Mutating a nanobody against a DUF3081 domain-containing protein

The target is a DUF3081 domain-containing protein, with the sequence: MKHTLLRIANELNELILHSDARIECQFARHNDETFTVYLLHFDDRYELCISHLSISTNYSDEEAQEIYEQMKRVIAGEELINE

The starting nanobody, numbered sequentially along its chain, is: QVQLVESGGGLVQAGDSLRLSCAASGRTFSDYLFAWFRQAPGKEREFVAAIIVKDDVTYYADSVRGRFTISKDNAKNTVNLRMNSLKSEDTAIYYCAAKRVKGNDDEDPDSPRGYWGQGTQVTVSS

Here is the predicted structure of the unmutated complex.
């Protein structure tokens, strides 16, 4: 999963370069040695002006793929993050 | 429900440091994203910093990055904002806000707007 998350993080960063959305991508290592990719979306339509999606190394491939597809739609401006 | 109380505001000189605290009471602290906002007179409220408590993921507005630090204290159920190298532009009322971020475990319909504190004044004289 670590290599999959790195590939996802790199792909997200490329998509962010071509988007007008206010997006940050973070790749974080945790104390329990899990890794997480965070997509942070800043938009005034959220009640706290920010929302996020994440994929962790302990997710299944199916969960990771589903969240990644949602991340792409958010970067493309096609939807907001459901909370 | 969650109640938020800010503290630690005051009058300081440019270049000084100040620490704000947001005490949270109620539900599970670790399930929340906390954010600090500020509003200066005649301006719109603006985002300052946020923390995803469970994972210690932090992020900052560009205007405060490198000067402000958001952190948590799980023992006290508080979120803190340490503000270093304060400038006159940082003068504002600072608000703590929180929203649950643990999936669809939002059993409280009034949480869609999040929870907000009453604010604490920070004044930075030049």
């Amino acid at each position: 999963m670590k290599h999959t998350l790195l590939r996802i993080a790199n792909e997200l960063n490329e998509l962010i370069l071509h988007s007008d959305a206010r997006i940050e991508c973070q790749f974080a290592r945790h104390n329990d040695e899990t890794f997480t990719v965070y997509l942070l979306h800043f938009d005034d339509r959220y009640e706290l002006c920010i929302s996020h999606l994440s994929i962790s190394t302990n997710y299944s491939d199916e969960e990771a793929q589903e969240i990644y597809e949602q991340m792409k739609r958010v970067i493309a401006g096609e939807e907001l993050i459901n909370e | 429900q969650v109640q938020l109380v800010e503290s630690g505001g005051g009058l300081v000189q440019a270049g000084d440091s100040l620490r704000l605290s947001c005490a949270a009471s109620g539900r599970t602290f670790s399930d929340y994203l906390f954010a600090w906002f500020r509003q200066a007179p005649g301006k719109e409220r603006e985002f300052v910093a946020a923390i995803i408590v469970k994972d210690d993921v932090t992020y900052y507005a560009d205007s405060v990055r490198g000067r402000f630090t958001i952190s948590k204290d799980n023992a006290k159920n508080t979120v803190n904002l340490r503000m270093n190298s304060l400038k006159s532009e940082d003068t504002a009322i600072y608000y703590c806000a929180a929203k649950r971020v643990k999936g669809n475990d939002d059993e409280d319909p009034d949480s869609p707007r999040g929870y907000w504190g009453q604010g604490t004044q920070v004044t930075v004289s030049s």

All structures and effects on binding here are computed predictions rather than measurements.

Trial 1. The binder's alanine 97, which rests against target Leu48 at the base of CDR3, is changed to valine. As a result, predicted affinity decreases, and the starting design remains the current lead. The model cannot place the variant reliably, so there are no new contacts to read. Possibly the branched side chain crowds a space that suits a single methyl group.

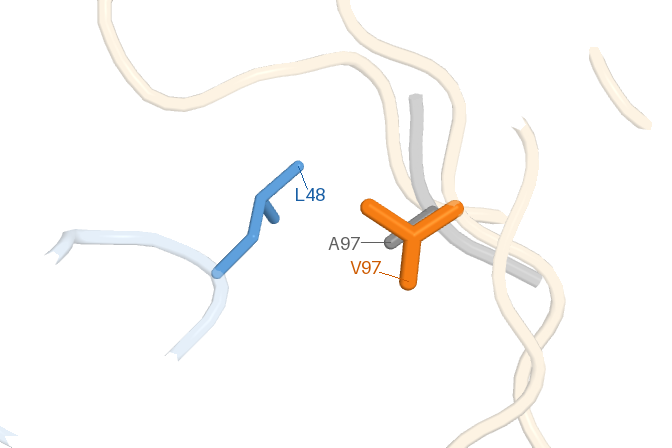
Alanine 97 to valine beside target Leu48, with the old side chain gray, the new one orange and target residues blue. These views use one predicted model apiece and draw its polar contacts as dashes; the text follows the consensus of the predictions, so the two can differ.

Trial 2. In CDR2, aspartate 55 goes to serine. The aspartate packs against target His30 and Tyr38 and hydrogen bonds to the latter. In terms of predicted binding, this is neither a gain nor a loss, and the aspartate stays. Serine keeps both interactions with Tyr38 but gives up His30, suggesting that the negative charge is dispensable.

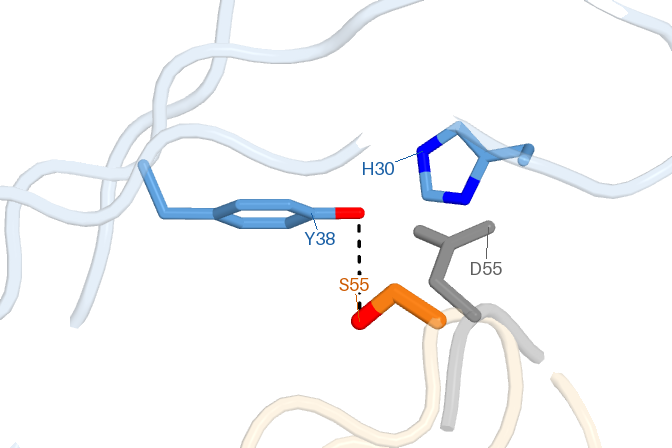
Aspartate 55 to serine, with target His30 and Tyr38.

Trial 3. Glycine 103, a CDR3 residue with no stable target contact, becomes arginine. Predicted affinity afterwards is essentially unchanged, so the mutation is not kept. The arginine lies against the target's Tyr59 and forms a salt bridge with its Glu63. Such a peripheral charge pair may barely repay the cost of ordering a long side chain and displacing water.

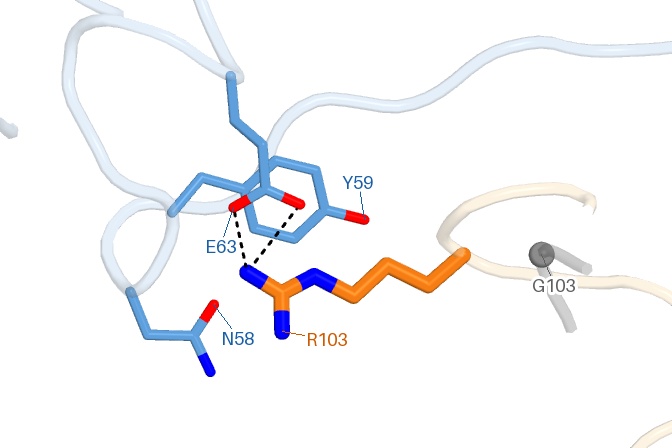
Glycine 103 to arginine near target Asn58, Tyr59 and Glu63, with the old binder laid onto the new pose.

Trial 4. Next comes aspartate 55 to phenylalanine, at the contact with target His30 and Tyr38. Binding holds steady in the model, and the current lead stands. The ring packs against both residues but cannot make the hydrogen bond. Either that bond is worth little or aromatic packing makes up for it.

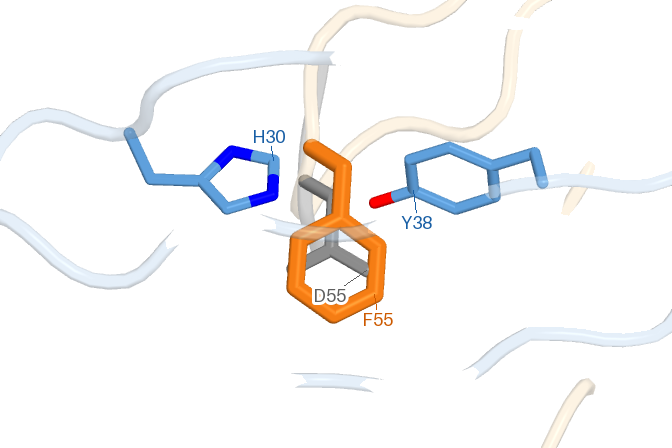
Aspartate 55 to phenylalanine, with target His30 and Tyr38.

Trial 5. Glycine 103, which has no regular partner on the target, is changed to methionine. Introducing it leaves predicted affinity about where it was, and the glycine is retained. Methionine only grazes target Tyr59, probably burying too little surface to matter.

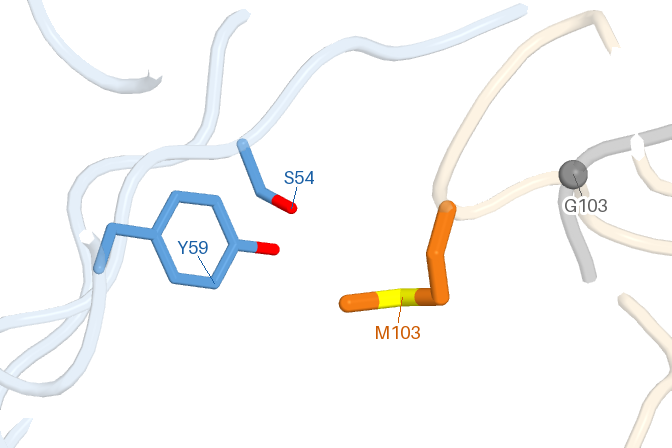
Glycine 103 to methionine, near target Ser54 and Tyr59.

Trial 6. Lysine 99 in CDR3 becomes histidine. The lysine forms salt bridges with target Glu47 and Glu83 and packs against Leu48 and Glu83. With this mutation, predicted affinity falls, and the lysine stays. No dependable binding geometry emerges. Histidine is shorter and mostly neutral, so it is likely a poor partner for the two glutamates.

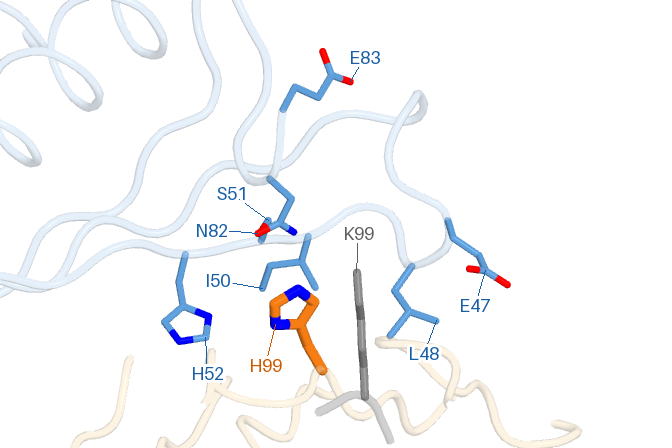
Lysine 99 to histidine, with target residues including Glu47, Leu48 and Glu83.

Trial 7. Two mutations go in together: aspartate 55 to threonine, against target His30 and Tyr38, and alanine 97 to tryptophan, against Leu48. For predicted binding, the pair is a step backward from the current lead and is dropped. The variant's placement is uncertain. The bulky tryptophan is the likelier cause, given the tolerance at 55 and the valine result at 97, but neither mutation is tested alone.

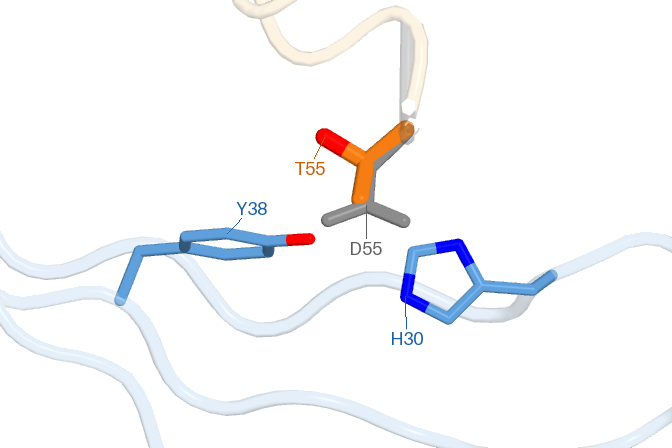
Aspartate 55 to threonine near target His30 and Tyr38, with the variant laid onto the earlier design's pose.

Trial 8. Valine 57 to threonine is combined with alanine 97 to serine. The CDR2 valine touches target Tyr38, and the alanine touches Leu48. Predicted affinity is reduced, so neither is kept. Again the model finds no convincing complex. Both mutations put a hydroxyl into a nonpolar contact, where shedding water may be costly, though their effects cannot be separated.

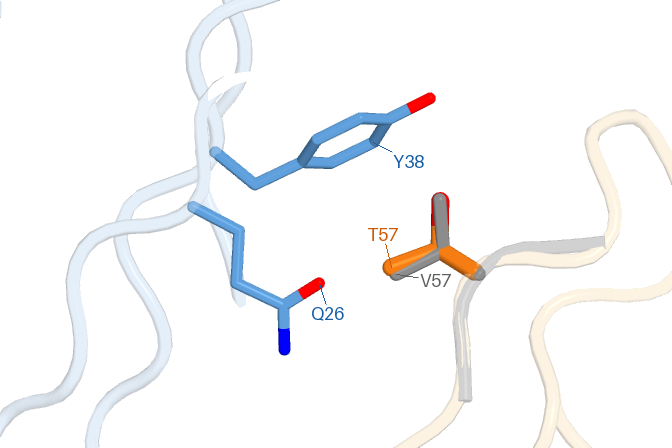
Valine 57 to threonine near target Gln26 and Tyr38, with the variant laid onto the earlier design's pose.

Trial 9. Aspartate 55, the neighbor of target His30 and hydrogen-bond partner of Tyr38, goes to asparagine. Modelled binding stays level, and the current lead is unchanged. Asparagine retains only the packing on Tyr38. That contact is common to all the tolerated residues here, so charge and hydrogen bonding appear optional.

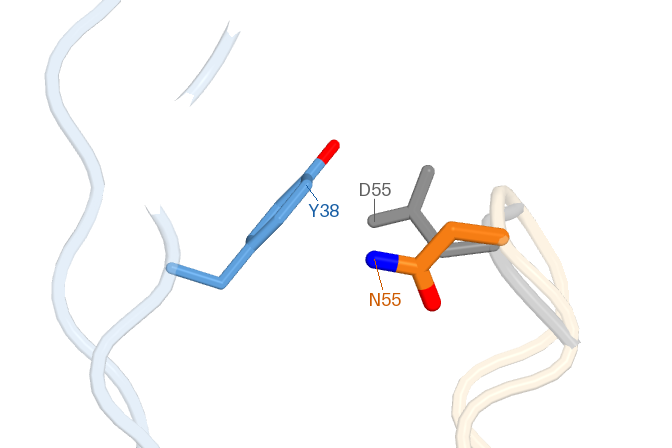
Aspartate 55 to asparagine beside target Tyr38, with the old binder laid onto the new pose.

Trial 10. This trial pairs isoleucine 52 to serine with tyrosine 59 to leucine, both in the binder's CDR2. The isoleucine packs on target His52, while the tyrosine covers Leu40, Phe42 and Ile50. Introducing the pair lowers predicted affinity, and both are discarded. The model has little confidence in how this variant sits. Both side chains shrink, so lost packing at either site is a plausible cause.

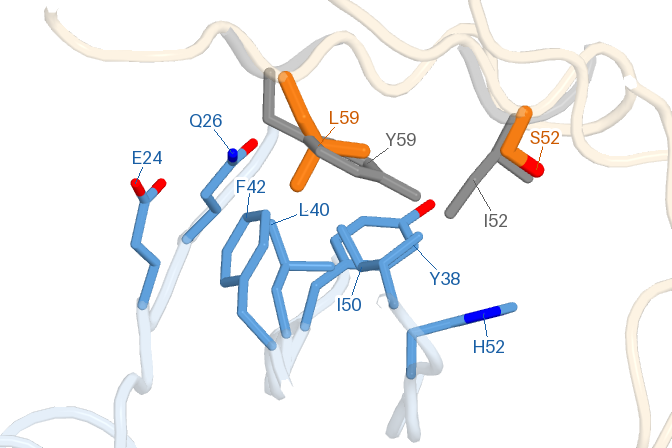
Tyrosine 59 to leucine and isoleucine 52 to serine near target Leu40, Phe42, Ile50 and His52, with the variant laid onto the earlier design's pose.

Trial 11. The binder's tyrosine 59 alone is changed to arginine, over the same target Leu40, Phe42 and Ile50. Predicted affinity decreases as a result, and the tyrosine stays. No trustworthy pose is found. This hydrophobic patch on the target's strands probably prefers a broad, neutral ring, which neither arginine nor leucine supplies.

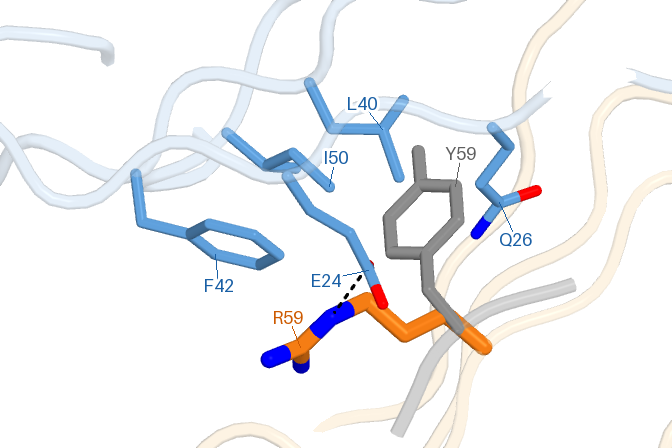
Tyrosine 59 to arginine, with target Glu24, Gln26, Leu40, Phe42 and Ile50.

Trial 12. Lysine 99, which bridges target Glu47 and Glu83 alongside Leu48, becomes tyrosine. In predicted binding this is a step down from the current lead, and it is set aside. The complex is too uncertain to interpret. Like histidine, tyrosine puts a rigid ring where a flexible, positively charged chain seems to be needed.

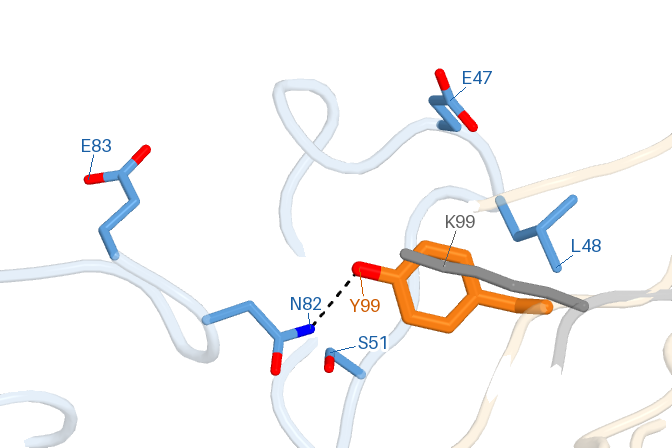
Lysine 99 to tyrosine, with target residues including Glu47, Leu48 and Glu83.

Trial 13. In CDR3, valine 101, which packs on target His52, goes to isoleucine. Predicted affinity is improved, and this variant becomes the current lead. Isoleucine keeps the His52 contact, and binder Lys99 gains hydrogen bonds to the backbone of target Glu47 and Ile50, while binder Asp55 loses touch with His30. The extra carbon may fit the histidine more closely and help seat the loop.

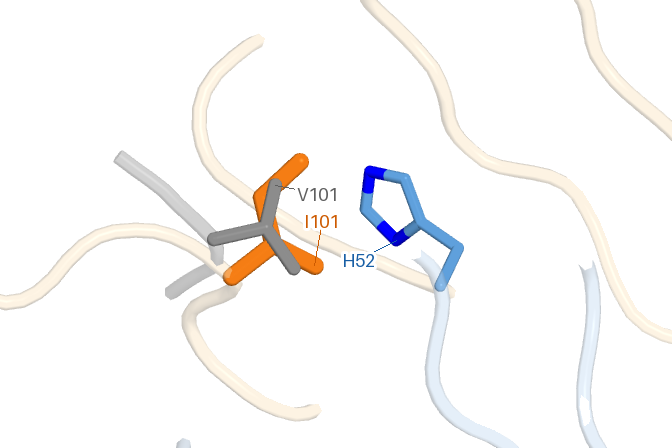
Valine 101 to isoleucine, against target His52.

Trial 14. Lysine 102 to serine comes with arginine 113 to aspartate, both in CDR3. The lysine has no persistent target contact, and the arginine brushes target Glu47 and Glu83. Binding drops in the model, so the Ile101 design stays ahead. Ser102 remains free and Asp113 just reaches Glu47, while binder Lys99 loses both backbone hydrogen bonds and its packing on Glu47. Removing two positive charges and adding a negative one near this acidic region is a likely explanation, though neither mutation is isolated.

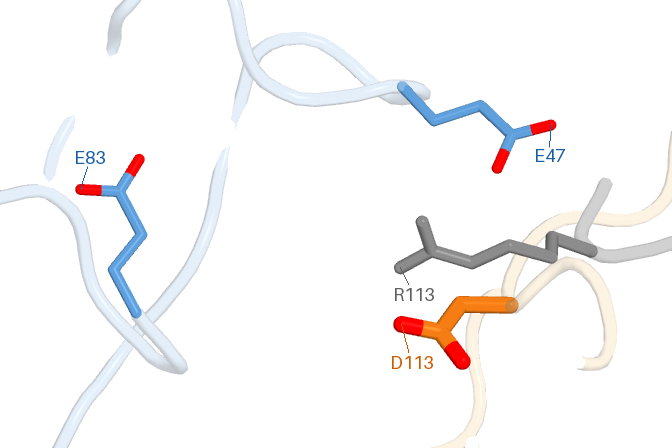
Arginine 113 to aspartate, near target Glu47 and Glu83.

Trial 15. Lysine 99 is changed to arginine. In the current lead, it hydrogen bonds to the backbone of target Glu47 and Ile50, packs on Glu47 and Leu48, and pairs with Glu83. Introducing arginine lowers predicted affinity, so lysine is retained. Arginine keeps the Glu83 salt bridge and Leu48 packing but makes neither backbone bond, and binder Val57 loses contact with target Leu40. Charge alone seems insufficient: lysine's compact tip may fit where larger, flat groups do not.

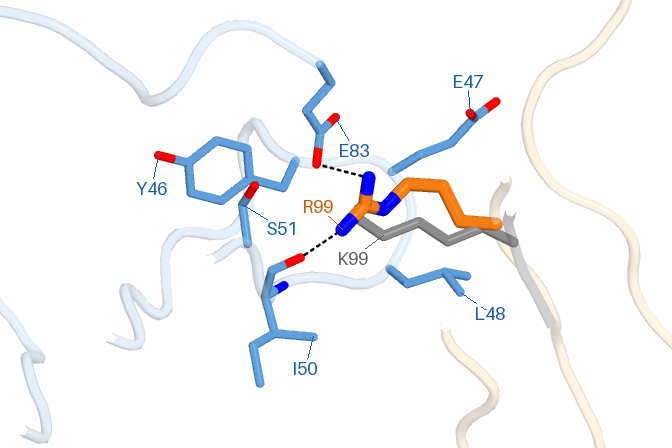
Lysine 99 to arginine, with target residues including Glu47, Leu48, Ile50 and Glu83.

Trial 16. Glycine 114, which only skims target Glu47 near the end of CDR3, becomes tyrosine. As a result, predicted affinity increases, and Tyr114 joins Ile101 in the current lead. The tyrosine packs on target Glu47 and Leu48 and hydrogen bonds to Glu83. Binder Lys99 gives up its packing on Glu47 and Leu48 and its bond to the Glu47 backbone. Elsewhere, binder Phe47 reaches target Cys49, and binder Asp55 regains His30, now with a hydrogen bond. Tyrosine probably suits this mixed surface by offering both a ring and a hydroxyl.

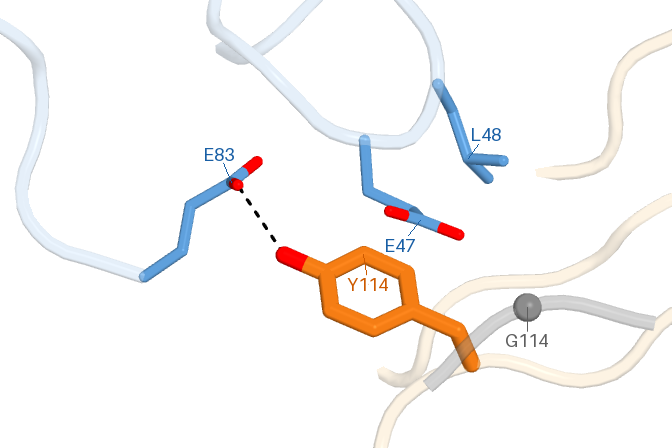
Glycine 114 to tyrosine, with target Glu47, Leu48 and Glu83.

Trial 17. Valine 57, now packed against target Tyr38 and Leu40, goes to phenylalanine. For predicted binding, this is a large step backward, and the mutation is dropped. The ring keeps both contacts and adds Gln26, while binder Tyr59 gains a hydrogen bond to target Glu24 and binder Tyr114 packs on Glu83. However, binder Leu33 loses target Ile50, and the framework's Phe37 and Phe47 both lose target Cys49. The larger side chain may prop the surfaces apart, sacrificing central packing.

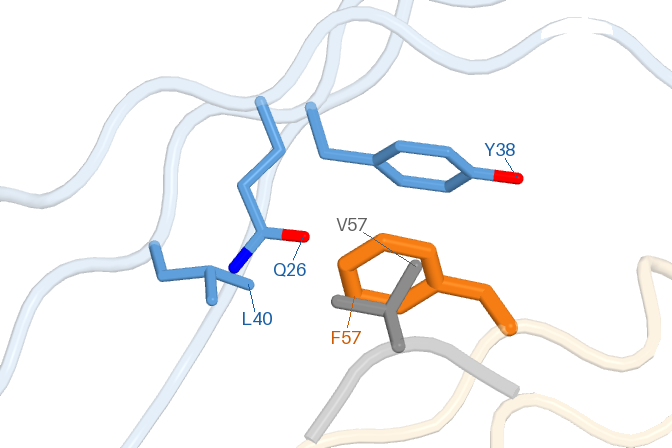
Valine 57 to phenylalanine, with target Gln26, Tyr38 and Leu40.

Trial 18. Lysine 54 to glutamate is paired with tyrosine 114 to asparagine. The CDR2 lysine has no lasting target contact, whereas the tyrosine engages target Glu47, Leu48 and Glu83. Predicted affinity is sharply reduced, and the current lead stands. Glu54 finds no stable partner. Asn114 packs on and hydrogen bonds to Glu47 but misses Leu48 and Glu83. Binder Lys99 returns to Leu48, while the Phe47 contact with target Cys49 and the Asp55 bond to target His30 disappear. Losing the ring probably matters, but the charge reversal could contribute too.

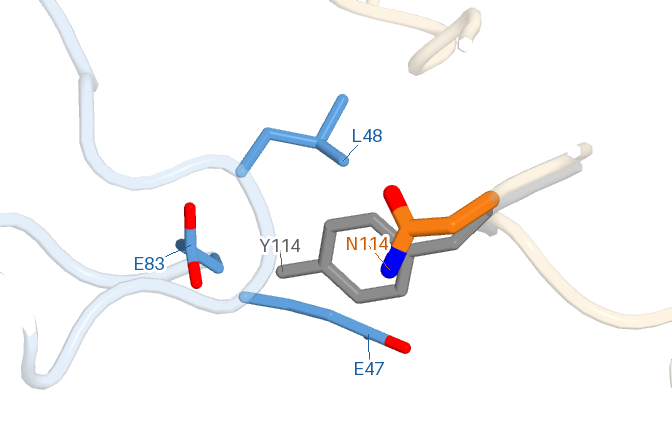
Tyrosine 114 to asparagine, with target Glu47, Leu48 and Glu83.

Trial 19. Valine 57 to isoleucine goes in with glycine 103 to leucine. The valine touches target Tyr38 and Leu40, and the glycine has no consistent partner. Binding rises in the model, and both mutations enter the current lead. Ile57 keeps both contacts and extends to target Gln26, without the losses seen with phenylalanine. Leu103 forms no stable contact. Modest extra bulk at 57 is the more plausible explanation, but an effect of leucine on loop shape cannot be excluded.

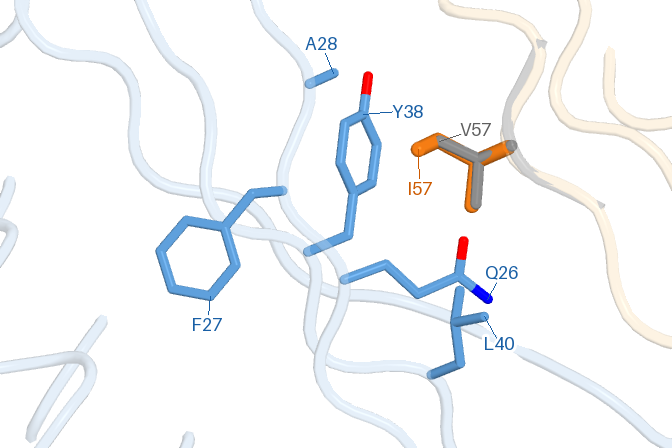
Valine 57 to isoleucine, with target residues including Gln26, Tyr38 and Leu40.

The best design overall carries valine 57 to isoleucine, valine 101 to isoleucine, glycine 103 to leucine and glycine 114 to tyrosine. It is predicted to bind far better than the starting nanobody, with moderate confidence in the modelled interface.

Its sequence is: QVQLVESGGGLVQAGDSLRLSCAASGRTFSDYLFAWFRQAPGKEREFVAAIIVKDDITYYADSVRGRFTISKDNAKNTVNLRMNSLKSEDTAIYYCAAKRIKLNDDEDPDSPRYYWGQGTQVTVSS

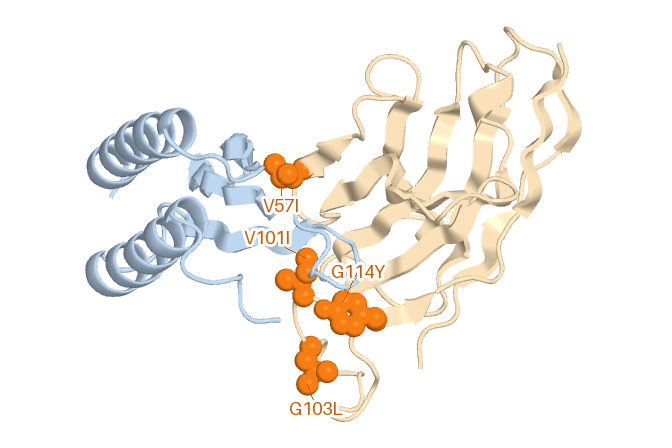
The whole final complex, with the target pale blue, the binder pale orange and side chains that differ from the start as orange spheres.

Against this target, the predictions favor closely fitted hydrophobic side chains over the strands. The binder's Tyr59 covers target Leu40, Phe42 and Ile50, and a medium aliphatic residue such as Ile57 suits Gln26, Tyr38 and Leu40. Binder Ile52 and Ile101 pack on target His52. Around target Leu48, the model prefers a small alanine at binder position 97, next to the packing from binder Phe37 and Trp116, which, like Leu33 and Phe47, are never varied.

At the target's acidic Glu47 and Glu83, the predictions favor lysine specifically at binder position 99 and tyrosine at 114, with Arg113 probably worth keeping. Binder positions 55 and 103 appear permissive, at least in the starting design. The changes to avoid are added bulk at 97, phenylalanine at 57, loss of the ring at 59 or 114 and replacement of Lys99. More tentatively, the predictions also disfavor hydroxyls in the nonpolar contacts and added negative charge on the binder.